# Side-chain variants of a minibinder against a putative aldolase

The target is a putative 4-hydroxy-4-methyl-2-oxoglutarate aldolase from Oscillospiraceae.

Target sequence: MDREFWMGPSFPQQPRELLNRLKSYGVCVVADALKGFNAMNGSIQPVVPGKCICGCAVTVRLHPGDNLLLHKAIESAQPGDILVLDTNSSYRRAVIGGIMSGAAFGKGIGGLVVDGAVRDVEELRAHGWPVFAAAVVPCAADSDGPGQLNHPISCGGVPVHPGDIILADDNGVAVIPPTWVEWVLEGCEKRHQSEARRMAEIRQGQLTSAAVLGKLEKLGL

Starting binder sequence: SSTMATFPEALKKFLDYFFLKYGGLSGEDQLEYFRIEFGFFLRFLNYMKADHEEEEYEEEAEEELQ

Predicted starting complex, target first:
């Protein structure tokens, strides 16, 4: 059912130690563990470079060119939460600028990921509040709704559910449902060890892995 | 191995978390969210299965080259 105005229930927070462990691997290692599943597409770019964030998703589904429920999300989010916005494929009006970003930053909201547009990028960078967006445009949104808060959404081509773990850095954004965390952490450790082994092999002169060489040989190359 | 937990175990984890979030909603709203999140859970199981099969292939290829 699609309600014009809806606020879904709160979700359990995740332990800080878990979030920090995922953060220590970084987006690329996590994306490798996920085999590219749940990594947002390349349109989602860091507006404030050099930031790495990890927190639970407060999901917002916005009407095109509107930001009413984003105001509600800023009011209701917990410190460290990450706002994740579905703009219903709207990139012509910025859903947030410097004033709202200042409010969110002042509340301790961990960052913003928006499949849509933002503005006032100089102010965003001055605050250092982590923002990942699909576009930068000068036109402001309306604040009339409709929209839904803590409702399953799509962002950057990835399903995002309320409470999902968001990990973001300059490489992009990964989405980790809490029930997948053990599988993801196991994969991260395997990829981390494999990278260390390959680097040692490269330093010893094995520039191409044995697996790749085998694939090339089977192709007659 | 740990990612290949039995279907009942994986399903239990999904259901526990699902009702932790949505247990207070009406039955109609719970069913709506279940349709969304259970569909995604099934795709996750397929990715776990594919990931396991890929690991076995890579291990076999590495053993053949050794």
């Amino acid at each position: 059912m699609d309600r014009e105005f809806w606020m879904g229930p709160s979700f359990p927070q995740q332990p800080r130690e878990l979030l920090n462990r995922l953060k220590s691997y970084g987006v690329c290692v996590v994306a490798d563990a996920l085999k590219g599943f749940n990594a947002m597409n390349g349109s989602i770019q860091p507006v404030v470079p050099g930031k790495c964030i990890c927190g639970c998703a407060v999901t917002v589904r916005l009407h095109p060119g509107d930001n009413l429920l984003l105001h509600k999300a800023i009011e209701s989010a917990q410190p460290g939460d990450i706002l994740v916005l579905d703009t219903n494929s709207s990139y012509r009006r910025a859903v947030i600028g410097g004033i709202m970003s200042g409010a969110a930053f002042g509340k301790g909201i961990g960052g913003l990921v928006v499949d849509g547009a933002v503005r006032d990028v100089e102010e965003l960078r001055a605050h250092g509040w982590p923002v990942f967006a699909a576009a930068v445009v000068p036109c402001a949104a309306d604040s009339d709704g409709p929209g839904q808060l803590n409702h399953p959404i799509s962002c950057g081509g990835v399903p995002v559910h309320p409470g999902d773990i968001i990990l973001a850095d300059d490489n992009g954004v990964a989405v980790i449902p809490p029930t997948w965390v053990e599988w993801v952490l196991e994969g991260c450790e395997k990829r981390h060890q494999s990278e260390a082994r390959r680097m040692a092999e490269i330093r010893q002169g094995q520039l191409t892995s044995a697996a790749v060489l085998g694939k090339l040989e089977k192709l007659g190359l | 191995s740990s990612t290949m937990a039995t279907f009942p175990e994986a399903l239990k984890k999904f259901l526990d978390y699902f009702f932790l979030k949505y247990g207070g909603l009406s039955g109609e709203d719970q069913l709506e969210y279940f349709r969304i999140e259970f569909g995604f859970f099934l795709r996750f199981l397929n990715y776990m299965k594919a990931d396991h099969e890929e690991e076995e292939y890579e291990e076999e290829a590495e053993e053949e080259l050794q």

All structures and binding effects described here are inferred by computation, not observed experimentally.

## 1. F40H and F44T

The edits put polar residues at two aromatic positions in the binder's second helix. Phe40 lies against target Phe37, Pro159, His161 and Trp180, and Phe44 against target Trp180 and Trp183. The pair is predicted to be severely damaging, leaving no reliable binding mode. This largely nonpolar patch probably needs hydrophobic cover. The starting design remains the current lead.

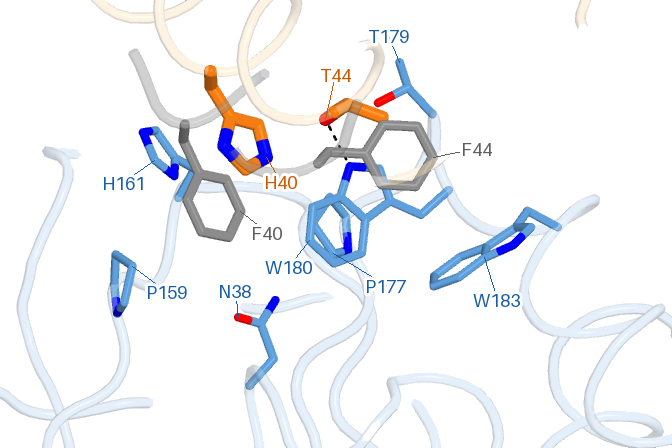
F40H and F44T near target Pro159, His161, Trp180 and Trp183, with old side chains gray, new ones orange and target residues blue. Only one of the repeated predictions is pictured each time, with dashes for its possible hydrogen bonds; only those that persist from model to model count as bonds in the text.

## 2. T3S and D29W

Binder Thr3, in the N-terminal loop, grazes target Trp183 and Glu186, while second-helix Asp29 touches target Met1 and forms a salt bridge with Arg3. Together the edits are predicted to be highly damaging. The binder cannot be confidently placed, perhaps because a bulky indole suits the arginine's surroundings less than an acid does.

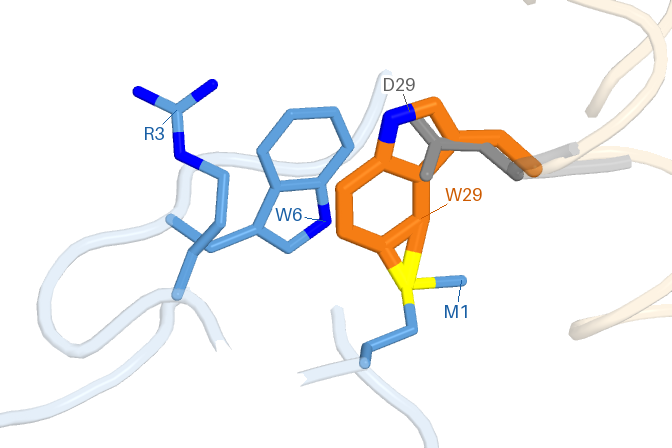
D29W beside target Met1, Arg3 and Trp6.

## 3. E37D and L65K

In the binder's second helix, Glu37 rests against target His161, whereas Leu65 has no persistent target contact. Shortening the former and charging the latter is predicted to be very damaging. No dependable complex emerges, and the contacts do not reveal which edit is responsible.

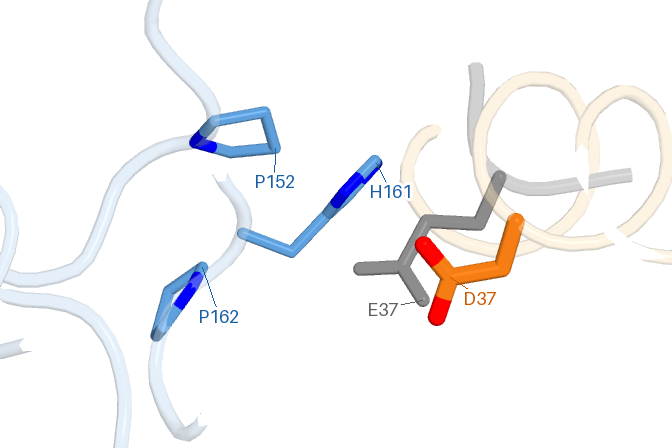
E37D near target Pro152, His161 and Pro162.

## 4. S2N and K21Y

Binder loop residue Ser2 brushes target Glu186. First-helix Lys21 lies along target Phe11 and hydrogen-bonds to the backbone of Pro162. These edits are predicted to be severely damaging, with no settled binding mode. Tyrosine may be unable to reproduce lysine's flexible reach to the backbone.

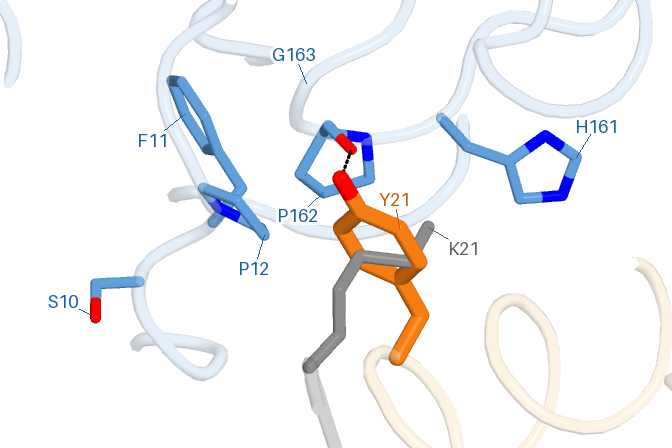
K21Y near target Phe11, Pro12 and Pro162.

## 5. S2Y and Y47M

Binder Ser2, at the fringe of target Glu186, changes alongside second-helix Tyr47, which contacts target Phe37. The combination is predicted to be tolerated without gain, so it is not retained. Tyr2 finds no steady partner, while Met47 reaches target Phe37, Trp180 and Trp183. Binder Phe40 exchanges target Phe37 for Asn38 and Pro177, suggesting that packing is merely redistributed.

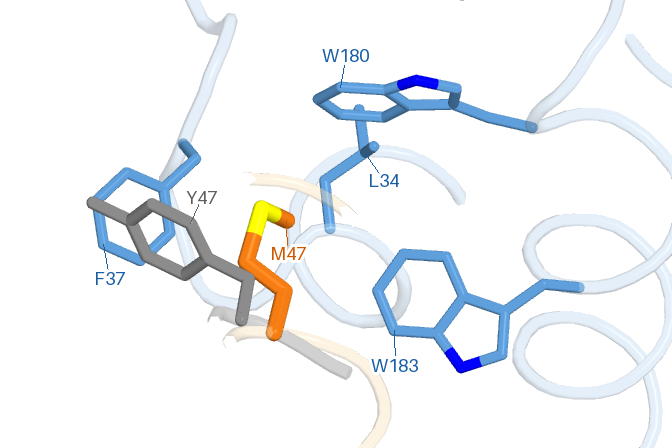
Y47M among target Leu34, Phe37, Trp180 and Trp183.

## 6. D29E

This edit adds a methylene to binder Asp29, the acid touching target Met1 and paired with Arg3. It is predicted to be advantageous, and the variant becomes the current lead. Glu29 still touches target Met1 but lacks the salt bridge in this model, so the contacts do not explain the gain.

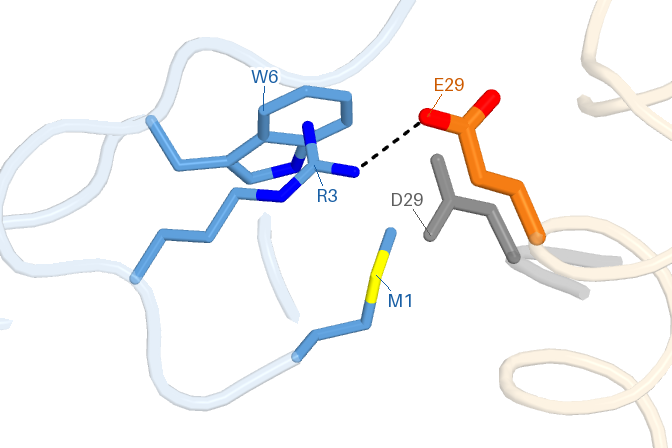
D29E beside target Met1, Arg3 and Trp6.

## 7. E37R and A61E

Binder Glu37, against target His161, reverses charge, and Ala61, farther along the second helix with no steady target contact, becomes acidic. The result is predicted to be strongly damaging. The complex is left uncertain; arginine's length or positive charge may be unwelcome beside the histidine.

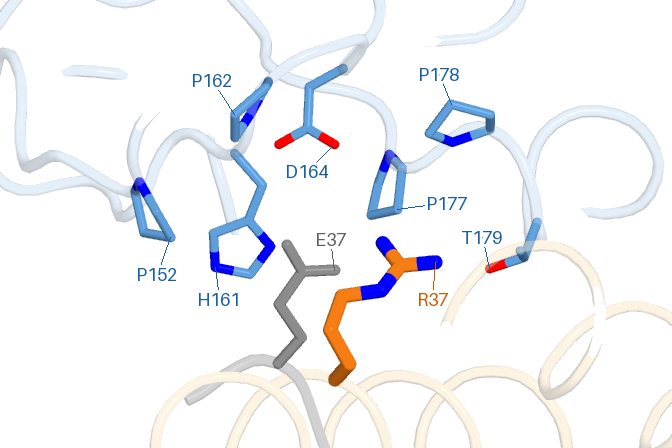
E37R, overlaid on the earlier design's pose, near target His161, Pro162 and Asp164.

## 8. K21E and R43L

Both edits remove positive charge from the binder. Lys21 contacts target Phe11 and the Pro162 backbone, and second-helix Arg43 leans on target Phe37. Their replacement is predicted to be severely damaging and yields no credible placement. Glutamate cannot donate lysine's hydrogen bond, which may contribute.

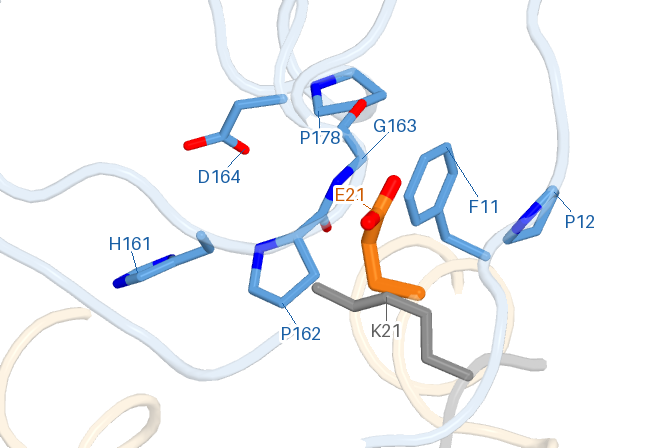
K21E, superimposed on the earlier design's pose, near target Phe11, Pro162 and Asp164.

## 9. A5P and L45Y

Binder loop residue Ala5 touches target Trp183, and second-helix Leu45 touches target Trp180. Predicted to be advantageous together, both edits enter the current lead. Pro5 spans both tryptophans, while Tyr45 stays on Trp180. Binder Met48 gains target Phe37 and binder Asp51 recovers a salt bridge with target Lys35, although binder Ala10 and Phe41 leave Trp180. A stiffer loop or broader aromatic packing could account for the benefit.

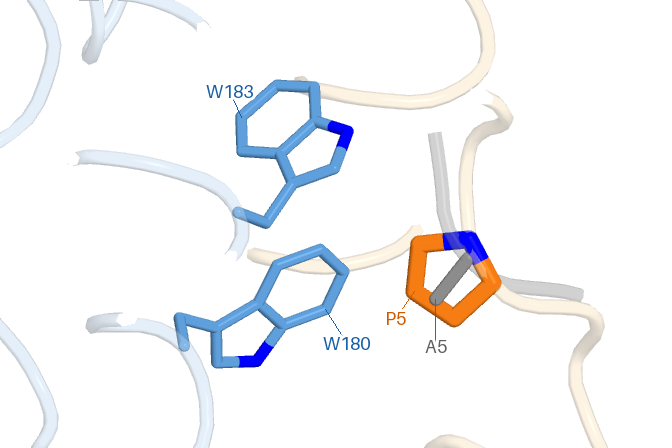
A5P beside target Trp180 and Trp183.

## 10. K13H

First-helix Lys13 contacts target Thr179 in the current lead, and pairs with target Glu182 in the starting design. This single edit is predicted to be highly damaging, and the binder loses its defined position. Histidine, shorter and mostly neutral, probably lacks the reach or charge needed here.

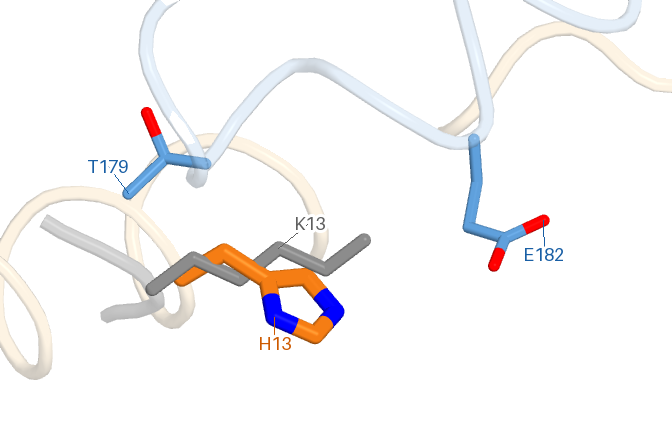
K13H near target Thr179 and Glu182.

## 11. E32Q and E37L

The edits neutralize two acids in the binder's second helix: Glu32, salt-bridged to target Arg3, and Glu37, against target His161. The variant is predicted to be severely damaging to binding. No reliable complex remains, possibly because glutamine gives up an ion pair without adding packing, or because leucine suits the histidine poorly.

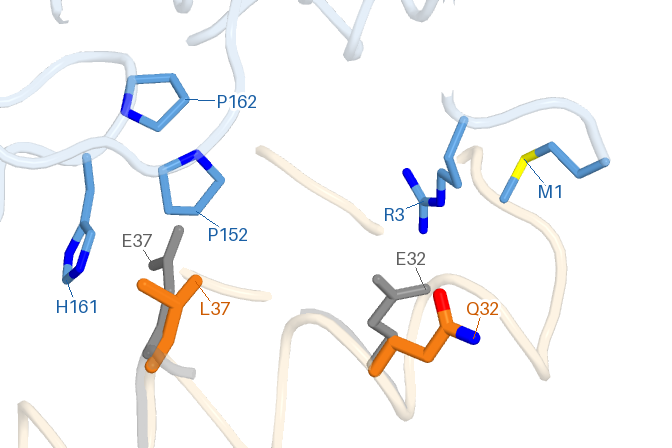
E37L and E32Q, overlaid on the earlier design's pose, with target Arg3, Pro152 and His161.

## 12. K13T and E29F

Binder Lys13 meets target Thr179, and binder Glu29 meets target Met1. Changing both is predicted to be very damaging, leaving the binding mode unresolved. The histidine result makes loss of lysine a plausible cause, though a ring at position 29 may also matter.

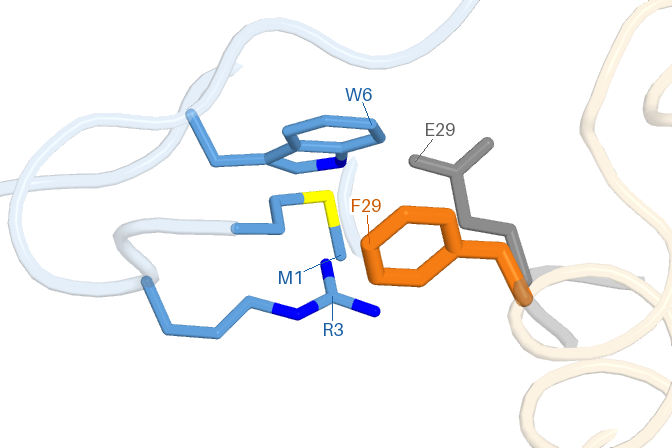
E29F, laid onto the earlier design's pose, near target Met1, Arg3 and Trp6.

## 13. L20F and Y33M

First-helix Leu20 sits against target Pro12. Second-helix Tyr33 nestles among target Trp6, His151 and Pro152, hydrogen-bonding to the tryptophan and histidine. These substitutions are predicted to be strongly damaging, with no trustworthy placement. Loss of the tyrosine hydroxyl is a likely factor, but crowding by Phe20 cannot be excluded.

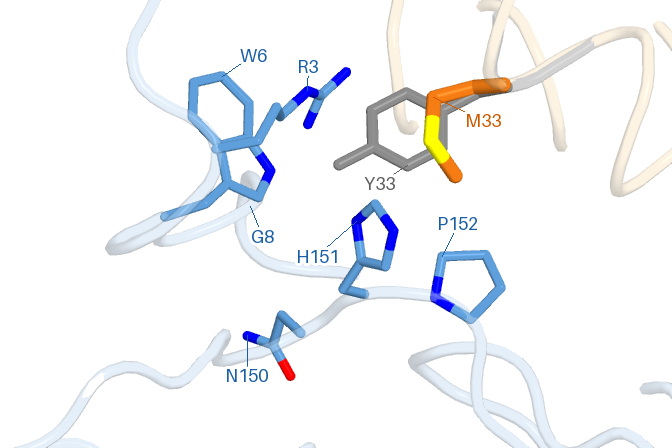
Y33M, overlaid on the earlier design's pose, among target Trp6, Asn150, His151 and Pro152.

## 14. E37D

Binder Glu37, against target His161, is now shortened on its own. The edit is predicted to be tolerated, with essentially no change, and is not carried forward. Asp37 only skims target Pro152 and His161, so close packing here seems dispensable. This points toward L65K or the combination in trial 3, although the background has since changed.

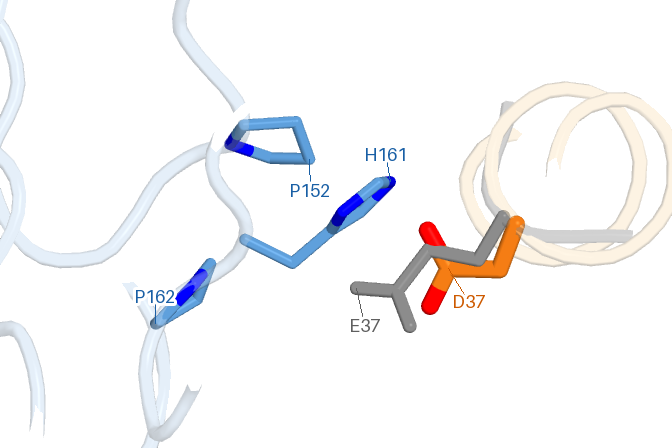
E37D beside target Pro152, His161 and Pro162.

## 15. M4F and Y47H

Binder loop residue Met4 touches target Trp180, while binder Tyr47 contacts target Lys35 and Phe37 and hydrogen-bonds to the Lys35 backbone. The pair is predicted to be tolerated but neutral, and the current lead stands. Phe4 reaches target Trp180 and Trp183; His47 preserves the backbone bond and the Phe37 contact. Gains may be offset by losses, including the salt bridge from binder Glu59 to target Lys190.

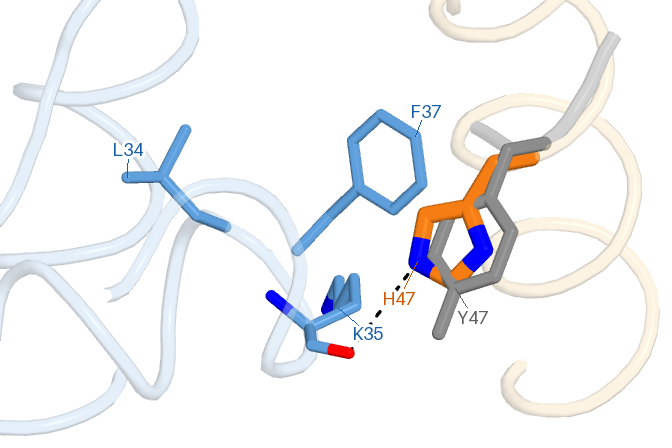
Y47H near target Leu34, Lys35 and Phe37.

## 16. E32W and D51A

Each edit removes a salt bridge from the binder's second helix, where Glu32 pairs with target Arg3 and Asp51 with target Lys35. The combination is predicted to be advantageous and becomes the current lead. Trp32 covers target Met1, His151 and Pro152, and Ala51 still touches target Lys35. Binder Tyr33 trades its hydrogen bond to target His151 for one to the Asn150 backbone. The indole's broad packing may outweigh the lost ion pairs, though neither edit is tested alone.

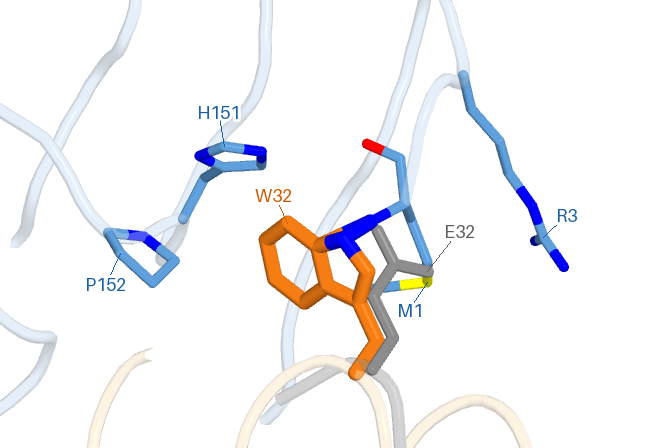
E32W among target Met1, Arg3, His151 and Pro152.

## 17. E29W and Y33K

Binder Glu29 now contacts target Met1 and Trp6 and forms a salt bridge with Arg3. Binder Tyr33 lies against target Pro9 and Pro152, hydrogen-bonding to Trp6 and the Asn150 backbone. Replacing both is predicted to be severely damaging. No convincing complex results, plausibly because these polar interactions are disrupted and positive charge is added near the arginine.

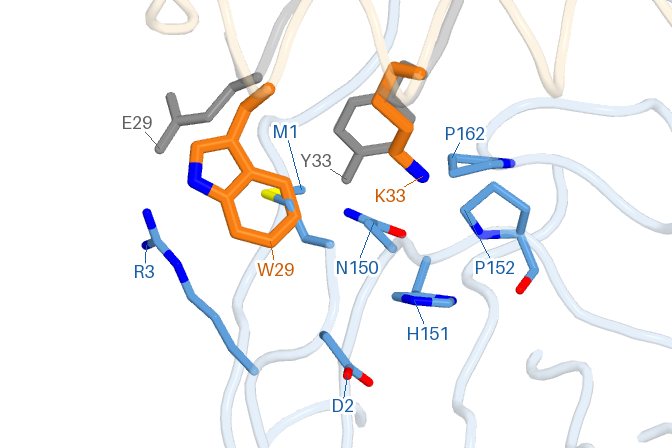
Y33K and E29W, superimposed on the earlier design's pose, near target Met1, Arg3, Asn150 and Pro152.

## 18. Y45F and E58D

In the binder's second helix, Tyr45 rests on target Trp180 and Glu58 pairs with target Lys215. These conservative edits are predicted to be tolerated, leaving performance about level, and are not kept. Phe45 maintains the tryptophan contact, while Asp58 scarcely reaches the lysine. Neither the hydroxyl nor this salt bridge appears essential.

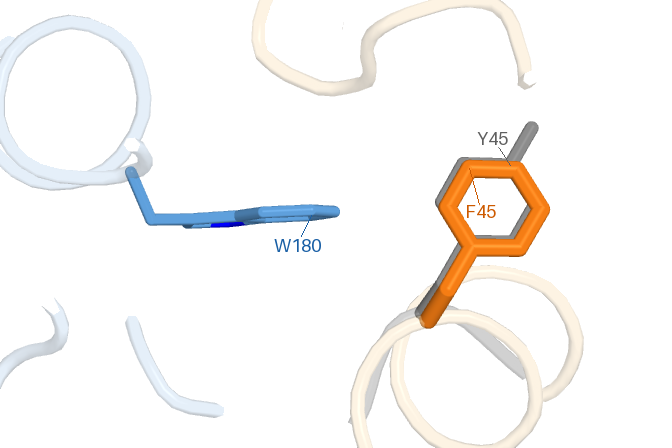
Y45F against target Trp180.

## The preferred design and the target's requirements

The best design comes from trial 16 and carries A5P, D29E, E32W, L45Y and D51A. It is predicted to be far better than the start, with a confidently modelled interface.

Final binder sequence: SSTMPTFPEALKKFLDYFFLKYGGLSGEEQLWYFRIEFGFFLRFYNYMKAAHEEEEYEEEAEEELQ

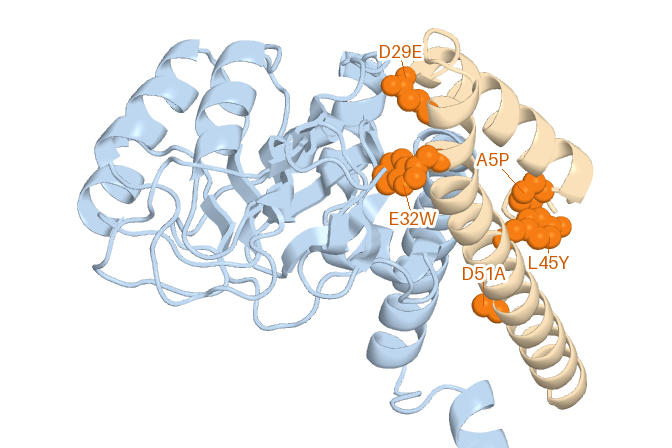
The final complex, with the target pale blue, the binder pale orange and side chains differing from the start as orange spheres.

The predictions favor hydrophobic cover over target Phe37, Trp180 and Trp183, supplied by binder Phe40, Phe44, Met48, Pro5 and an aromatic ring at position 45. Binder position 47 is more permissive, accepting tyrosine, methionine or histidine. Around the target's N-terminus and Pro152, they favor binder Glu29, the broad ring of Trp32 and the hydrogen-bonding Tyr33. They also favor keeping lysine at binder positions 13 and 21, and an acid of either length at 37.

The changes to avoid are histidine at binder position 13, polar residues at 40 and 44, aromatics at 29, arginine or leucine at 37, and replacement of Lys21 or Tyr33. Only the first warning rests on an isolated edit; the others are inferred from pairs.